Minibinder variants against a bacterial HEPN domain-containing protein

Target sequence: MPAFHEHIAKAQSIERALMNLDDQNADLWDWIAVVAFYAALHWVDAFLATLGRHPLNHRSRGQLVAILPIYGDYVELYVLSRQARYDAGHLERDEAMRARDFLLPQIRQWVQRQISGVP

Starting binder, 87 residues: MTLEEAIKALQNDDTAYIDELVENGEITKEEQAFLIQLGKIRRYYRALGPEAFEQFYDVIEPLPDEDLADFLKDSGLDFSFEDFLNN

Computed backbone of the complex, before any changes:
Amino acid sequence: MPAFHEHIAKAQSIERALMNLDDQNADLWDWIAVVAFYAALHWVDAFLATLGRHPLNHRSRGQLVAILPIYGDYVELYVLSRQARYDAGHLERDEAMRARDFLLPQIRQWVQRQISGVP
Amino acid sequence: MTLEEAIKALQNDDTAYIDELVENGEITKEEQAFLIQLGKIRRYYRALGPEAFEQFYDVIEPLPDEDLADFLKDSGLDFSFEDFLNN
Repeated sequence: MPAFHEHIAKAQSIERALMNLDDQNADLWDWIAVVAFYAALHWVDAFLATLGRHPLNHRSRGQLVAILPIYGDYVELYVLSRQARYDAGHLERDEAMRARDFLLPQIRQWVQRQISGVP
Repeated sequence: MTLEEAIKALQNDDTAYIDELVENGEITKEEQAFLIQLGKIRRYYRALGPEAFEQFYDVIEPLPDEDLADFLKDSGLDFSFEDFLNN
């Protein structure tokens, strides 16, 4: 499953870059939330790849995720990322930290449990 | 012109001016979203520096995304994304 392993590698690479972003710099709080969402997106896509599914856009991915236990966490993280990218103003620090330190890990850990037996 | 003034306002983090253009009917909500995204990309670029920013280029949606790039191209502005980020 090349797509599965590619998504795992990308998720891990994004998480490494995310942890290097200075969380005391208010100019980066929005970016932290955006990057956290894309890490979670690749974790989700790794799981979906084990089911033979390869969503190409946020709408189709959202429909596939809607039946999973992580849907609430995924939607909240997605909404924060869109707010960070497109809304005037910026996220507060606690919102960025929630994305990075709670929502993303919840999604990653769930995916890791689902894929633990995949070679 | 309005779009050129909006670009200059983004370089000064003046999102209130962008909101005013929407309220006056001079730009659409979709155009506002593109301009906000553009200004946020510049903010991230300047906070990280070019080398650190580049490491995210291939791991998230392309920046500017295809729709933003088309918006800028269709605007008719003599627009340099690199100059916008650095100034």

The site examined on this HEPN domain-containing protein was mostly helical. It included nonpolar and aromatic residues such as Leu21, Leu28, Trp31, Tyr38 and Tyr86, charged ones such as Asp30 and Arg85, and a loop from Asp87 to His90. All structures and outcomes here were model predictions, and experiments could show different effects on binding. Each variant carried replacements in the binder and was compared with the template, the best design up to that point.

Variant 1. Lysine 40 was changed to proline and leucine 48 to valine, both in the binder's third helix. The starting design had no reliable placement on the target, so neither had known contacts. The variant ranked lower and also lacked a clear pose. Proline and valine both suit helices poorly, which may have contributed.

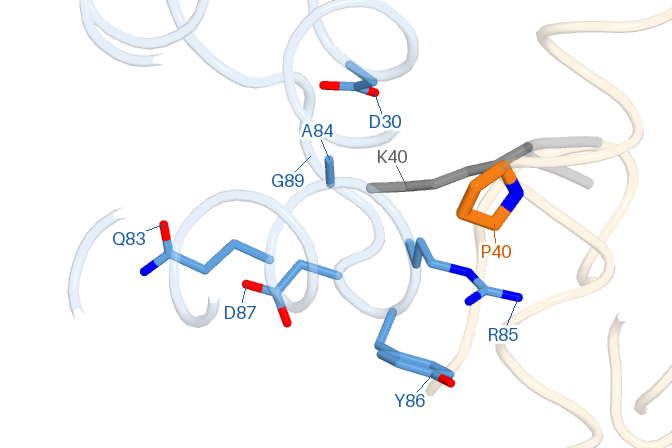
Lysine 40 to proline near the target's Asp30 and Arg85, with the old side chain gray, the new one orange and target residues blue. Each close-up shows one of several predicted models, with close polar atoms joined by dashes; the text follows the consensus of the predictions, so the two can differ.

Variant 2. Glutamine 37 was changed to glutamate and lysine 40 to glutamine, again in the third helix and with no known contacts. The predicted effect was negative. The pair made the helix more acidic, but the pose remained uncertain, leaving no contacts to explain the result.

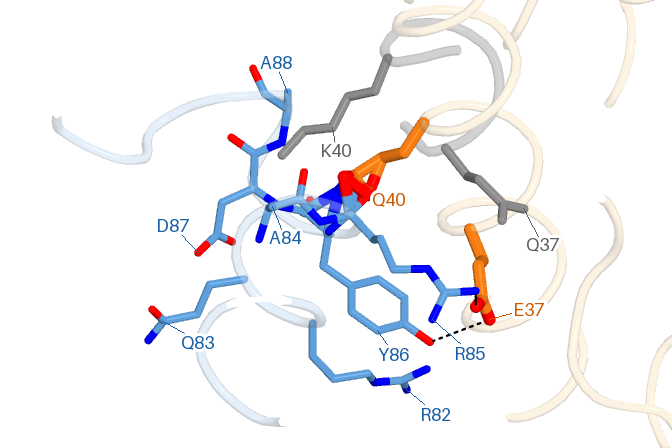
Glutamine 37 to glutamate and lysine 40 to glutamine, beside the target's Arg82 to Ala88.

Variant 3. Glutamate 61, in the fourth helix and likewise without known contacts, was changed to tyrosine. This ranked higher and became the template. The binder now had a defined pose, yet Tyr61 made no consistent contact with the target, so any benefit was probably indirect.

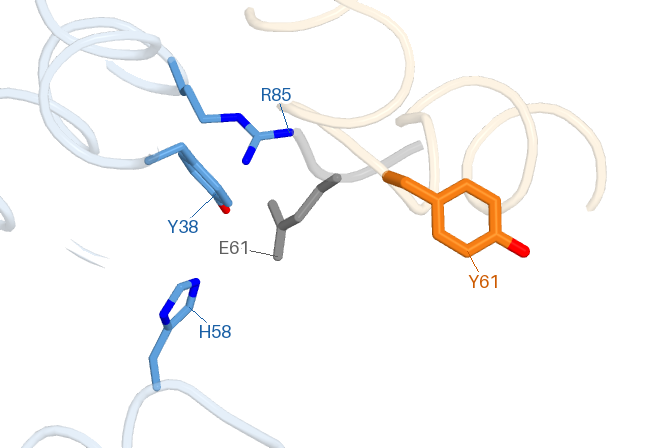
Glutamate 61 to tyrosine, with the target's Tyr38, His58 and Arg85.

Variant 4. Tyrosine 44 was changed to glutamine and alanine 69 to leucine. Tyr44, in the third helix, had rested against the target's Asp30 and Trp31, while Ala69, in the fourth, had no stable contact. The pair was computed to be strongly unfavorable, and the pose became uncertain again. Losing an aromatic ring beside Trp31 was a plausible cause, though Leu69 could have contributed.

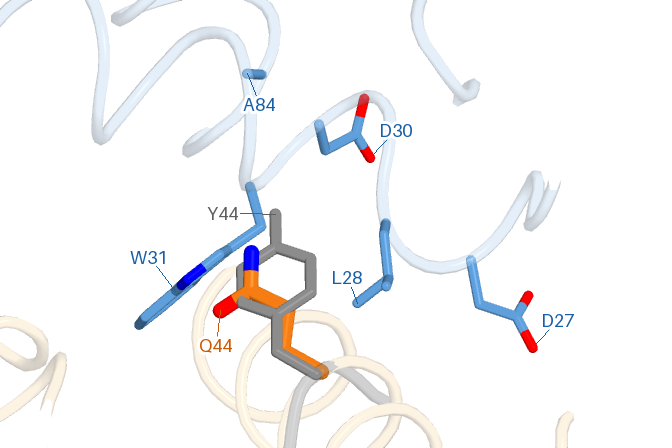
Tyrosine 44 to glutamine, near the target's Leu28, Asp30 and Trp31.

Variant 5. Arginine 43 was changed to glycine and leucine 48 to phenylalanine. Arg43 had touched the target's Asp27 and formed a salt bridge with Asp30, and Leu48 had lain against its Leu21 and Leu28. The variant ranked lower, with no dependable pose. Glycine may have loosened the helix, or phenylalanine may have crowded the two target leucines.

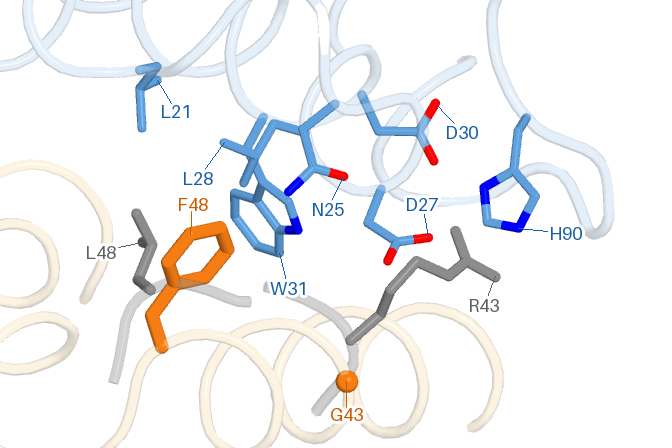
Arginine 43 to glycine and leucine 48 to phenylalanine, with the target's Leu21, Asp27, Leu28 and Asp30.

Variant 6. Glutamine 37 was changed to leucine and tyrosine 44 to phenylalanine. Gln37 had hydrogen-bonded to the target's Arg85 and touched Tyr86, and Tyr44 had contacted its Asp30 and Trp31. The predicted effect was strongly positive, and both replacements were carried forward. Leu37 lay against Arg85 and Tyr86, while Phe44 met Leu21, Leu28 and Trp31. The binder's Lys40 gained packing and a backbone hydrogen bond with Trp31, and its Gln55 bonded to the target's Asn20, although the Arg43 salt bridge and the contact of Phe56 with Trp31 were lost. Less polar side chains probably suited these surfaces better, but neither replacement could be credited alone.

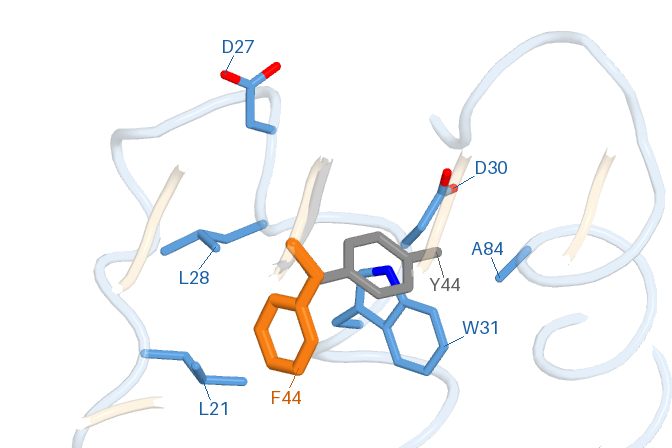
Tyrosine 44 to phenylalanine, with the target's Leu21, Leu28, Asp30 and Trp31.

Variant 7. Phenylalanine 56 was changed to isoleucine and isoleucine 60 to glutamine, both in the fourth helix. Phe56 had covered the target's Ala17, Leu21 and Val35, and Ile60 had touched its Trp31. This ranked far lower. The binder shifted: Ile56 no longer reached Val35, Gln60 moved to Ile14 and Tyr38, and the binder's Lys40 lost its packing against Trp31. A smaller side chain and a polar one likely filled this nonpolar surface less well.

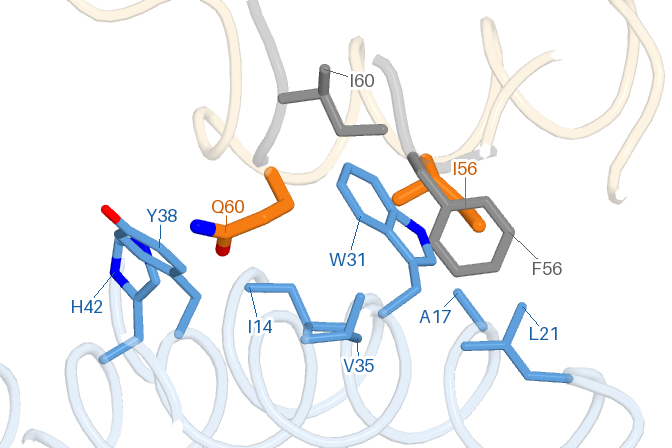
Phenylalanine 56 to isoleucine and isoleucine 60 to glutamine, with the target's Ile14, Ala17, Leu21, Trp31, Val35 and Tyr38.

Variant 8. Arginine 43, which by now touched only the target's Asp27, was changed to histidine. The ranking was essentially unchanged, and the template stayed. His43 kept the contact and added a hydrogen bond to Asp27, suggesting that an extra polar bond here counted for little.

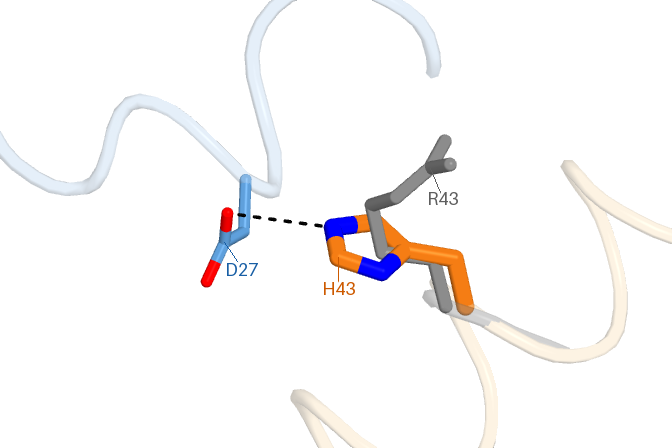
Arginine 43 to histidine, beside the target's Asp27.

Variant 9. Leucine 37 was changed to valine and aspartate 58 to tyrosine. Leu37 had spanned the target's Arg85 and Tyr86, and Asp58, in the fourth helix, had formed a salt bridge with its Lys10. The result was computed to be very unfavorable. Val37 reached only Tyr86, Tyr58 found no lasting partner, and the binder's Ala33 and Leu63 lost Tyr86 and Trp31, respectively. Either the shorter side chain or the missing charge pair could have been responsible.

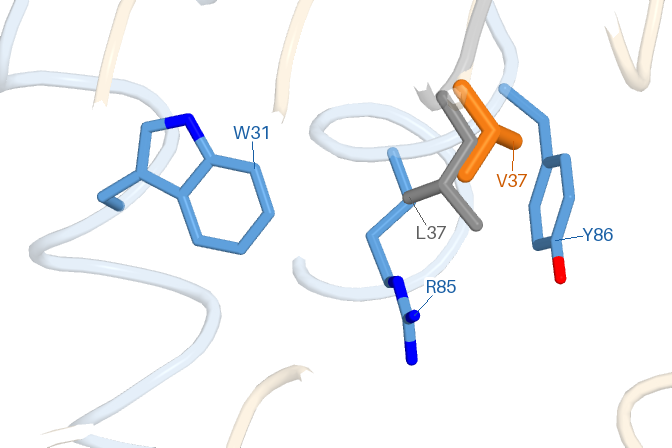
Leucine 37 to valine, with the target's Trp31, Arg85 and Tyr86.

Variant 10. Leucine 37, against the target's Arg85 and Tyr86, was changed to phenylalanine, and lysine 40 to methionine. Lys40 had formed a salt bridge with the target's Asp30, lain along Trp31, Ala84 and Arg85, and hydrogen-bonded to the backbone of Ala84, Asp87 and Gly89. The variant ranked much lower. Phe37 kept both neighbors and added a bond between its backbone and that of Arg85. Met40 touched Trp31, Val34 and Arg85 but made no polar contacts, and the binder's Arg43 took over the bridge to Asp30. Methionine cannot donate hydrogen bonds as lysine's amino group does, which probably mattered, though the bulk of Phe37 may have too.

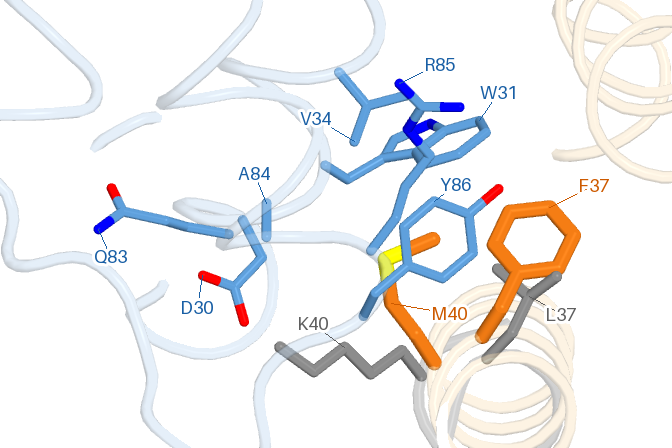
Leucine 37 to phenylalanine and lysine 40 to methionine, with the target's Asp30, Trp31, Val34, Arg85 and Tyr86.

Variant 11. Leucine 48 was changed to alanine and phenylalanine 56 to leucine. The former had touched the target's Leu21 and Leu28, the latter its Ala17, Leu21 and Val35. The predicted effect was negative. Leu56 retained all three partners, but Ala48 only grazed its two. New backbone hydrogen bonds linking the binder's Val59 and Ile60 to the target's Arg85 came with losses elsewhere. Thinner coverage around Leu21 was a likely cost.

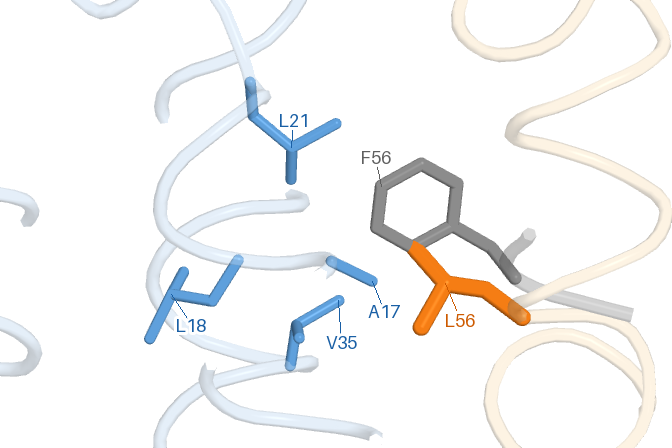
Phenylalanine 56 to leucine, with the target's Ala17, Leu18, Leu21 and Val35.

Variant 12. Leucine 63, which sat in the fourth helix against the target's Trp31, Tyr38 and Arg85, was changed to lysine. The computed effect was about neutral, and the template was kept. Lys63 touched only Tyr38. Meanwhile the binder's Val59 left Ile14 and gained Val34, Val35 and a backbone hydrogen bond with Arg85, which may have compensated.

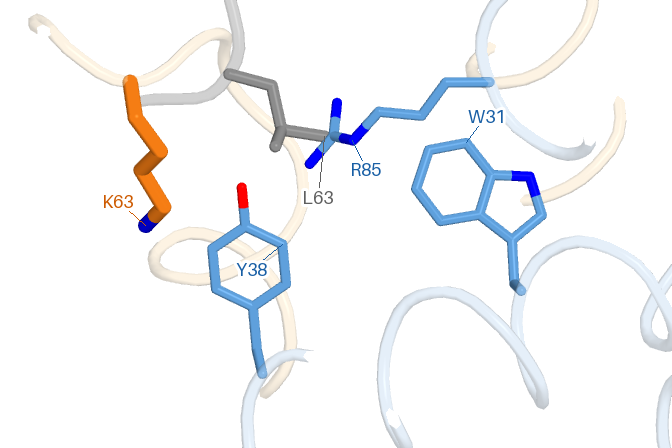
Leucine 63 to lysine, with the target's Trp31, Tyr38 and Arg85.

Variant 13. Leucine 63, with those same three target neighbors, was changed to isoleucine, and aspartate 74, which had no regular contact, to asparagine. The pair was computed to be favorable and entered the template. Ile63 touched the same residues and Asn74 stayed out of the interface, so the contacts did not explain the gain. A closer fit or the removal of a negative charge were both possible.

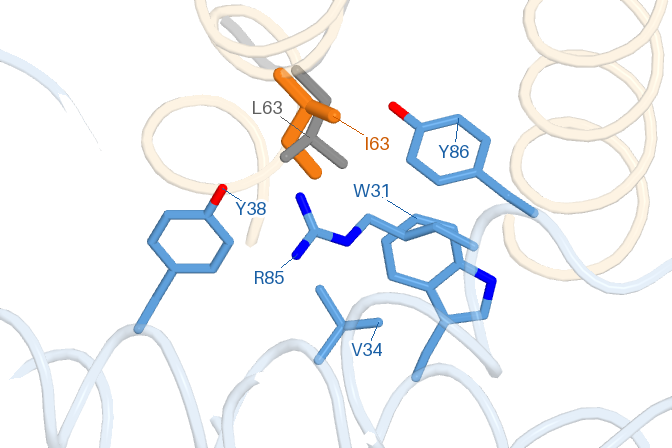
Leucine 63 to isoleucine, with the target's Trp31, Val34, Tyr38, Arg85 and Tyr86.

Variant 14. Glutamate 66 was changed to tyrosine and aspartate 67 to glutamate, both in the fourth helix. Glu66 had hydrogen-bonded to the target's Tyr38 and His58, while Asp67 had formed salt bridges with its Arg82 and Arg85 and a hydrogen bond with Tyr86. This ranked lower. Tyr66 merely brushed Tyr86, Glu67 held no steady contact, and the binder's Ile63 lost Trp31. Since Glu67 kept the charge, the network seemed to depend on geometry as well.

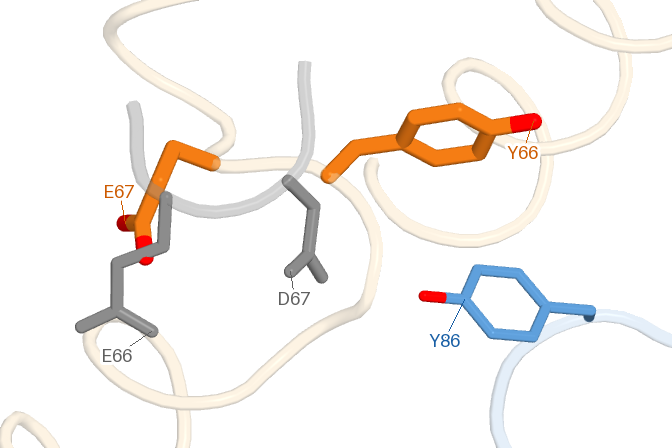
Glutamate 66 to tyrosine and aspartate 67 to glutamate near the target's Tyr86, with the old binder superimposed on the new pose.

Variant 15. Phenylalanine 44, set among the target's Leu21, Leu28 and Trp31, was changed to glutamine. The predicted effect was large and negative. Gln44 kept only Trp31, the pose moved, and the binder's Lys40 and Ile41 both lost that tryptophan. As a single replacement, this suggested that the ring at position 44 helped seat the whole helix, in keeping with variant 4.

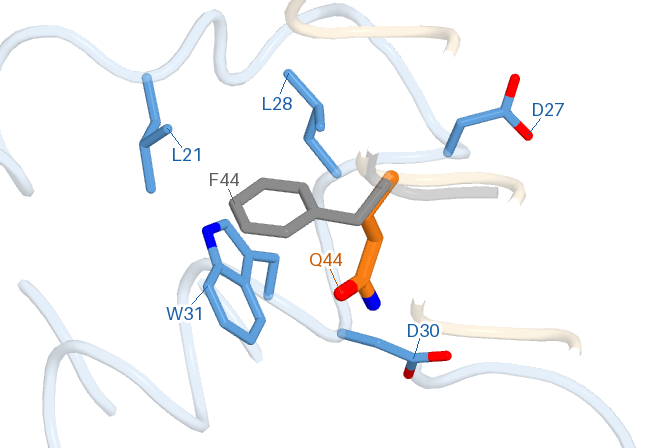
Phenylalanine 44 to glutamine, with the target's Leu21, Leu28 and Trp31.

Variant 16. Isoleucine 36 was changed to valine and lysine 40 to arginine. Ile36, in the third helix, had touched the target's Tyr86 and Ala88, and Lys40 had linked its Asp30, Trp31 and the backbone from Ala84 to Gly89. The pair was computed to be unfavorable. Val36 lost Ala88. Arg40 kept the polar contacts and added hydrogen bonds to Ala88 and His90, but no longer packed against Ala84 or Arg85. The lost packing may have outweighed the extra bonds.

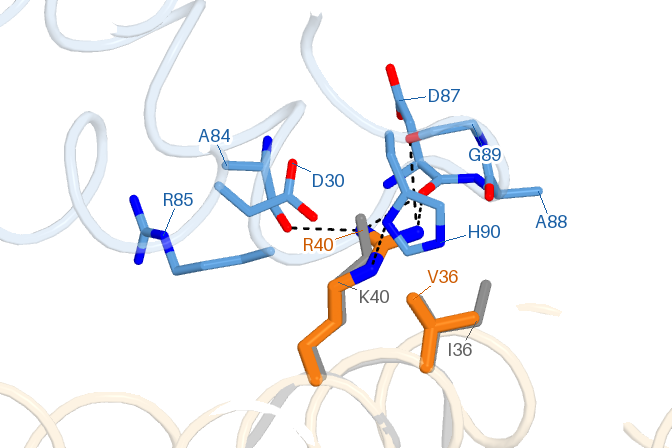
Isoleucine 36 to valine and lysine 40 to arginine, with the target's Asp30, Ala84, Arg85 and Asp87 to His90.

The best design overall was variant 13, which ranked far higher than the start and had a confidently predicted interface. It carried Leu37, Phe44, Tyr61, Ile63 and Asn74.

Final binder: MTLEEAIKALQNDDTAYIDELVENGEITKEEQAFLILLGKIRRFYRALGPEAFEQFYDVIYPIPDEDLADFLKNSGLDFSFEDFLNN

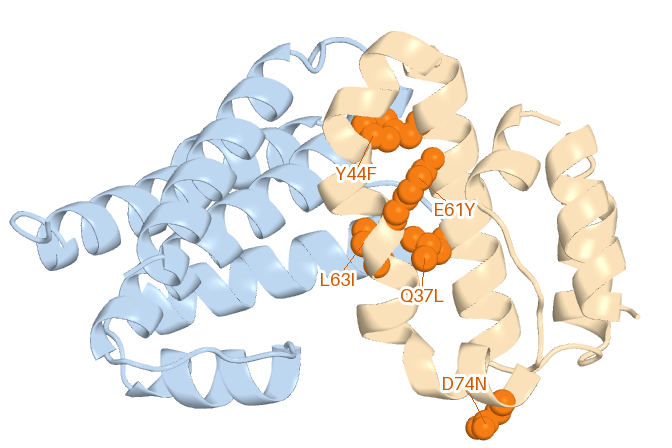
The final complex, with the target pale blue, the binder pale orange and side chains that differ from the start as orange spheres.

The predictions favored two binder helices presenting nonpolar side chains around the target's Trp31. The clearest preference was phenylalanine at binder position 44, reaching the target's Leu21, Leu28 and Trp31. Around it, the best design used Leu48 and Phe56 over the target's Leu21, Ile41, Ile60 and Ile63 against its Trp31, and Ile36 and Leu37 against its Tyr86. Binder positions 43 and 63 tolerated histidine and lysine, respectively.

The favored polar contacts were the binder's Lys40 with the target's Asp30 and nearby loop backbone, Asp58 with Lys10, Glu66 with Tyr38 and His58, and Asp67 with Arg82 and Arg85. The predictions argued for avoiding glutamine at position 44, smaller side chains at 36, 37, 48 and 56, a polar residue at 60, and replacement of those four charged residues, even by ones of like charge. Apart from position 44, these cautions came from paired replacements, so each position's share remained uncertain.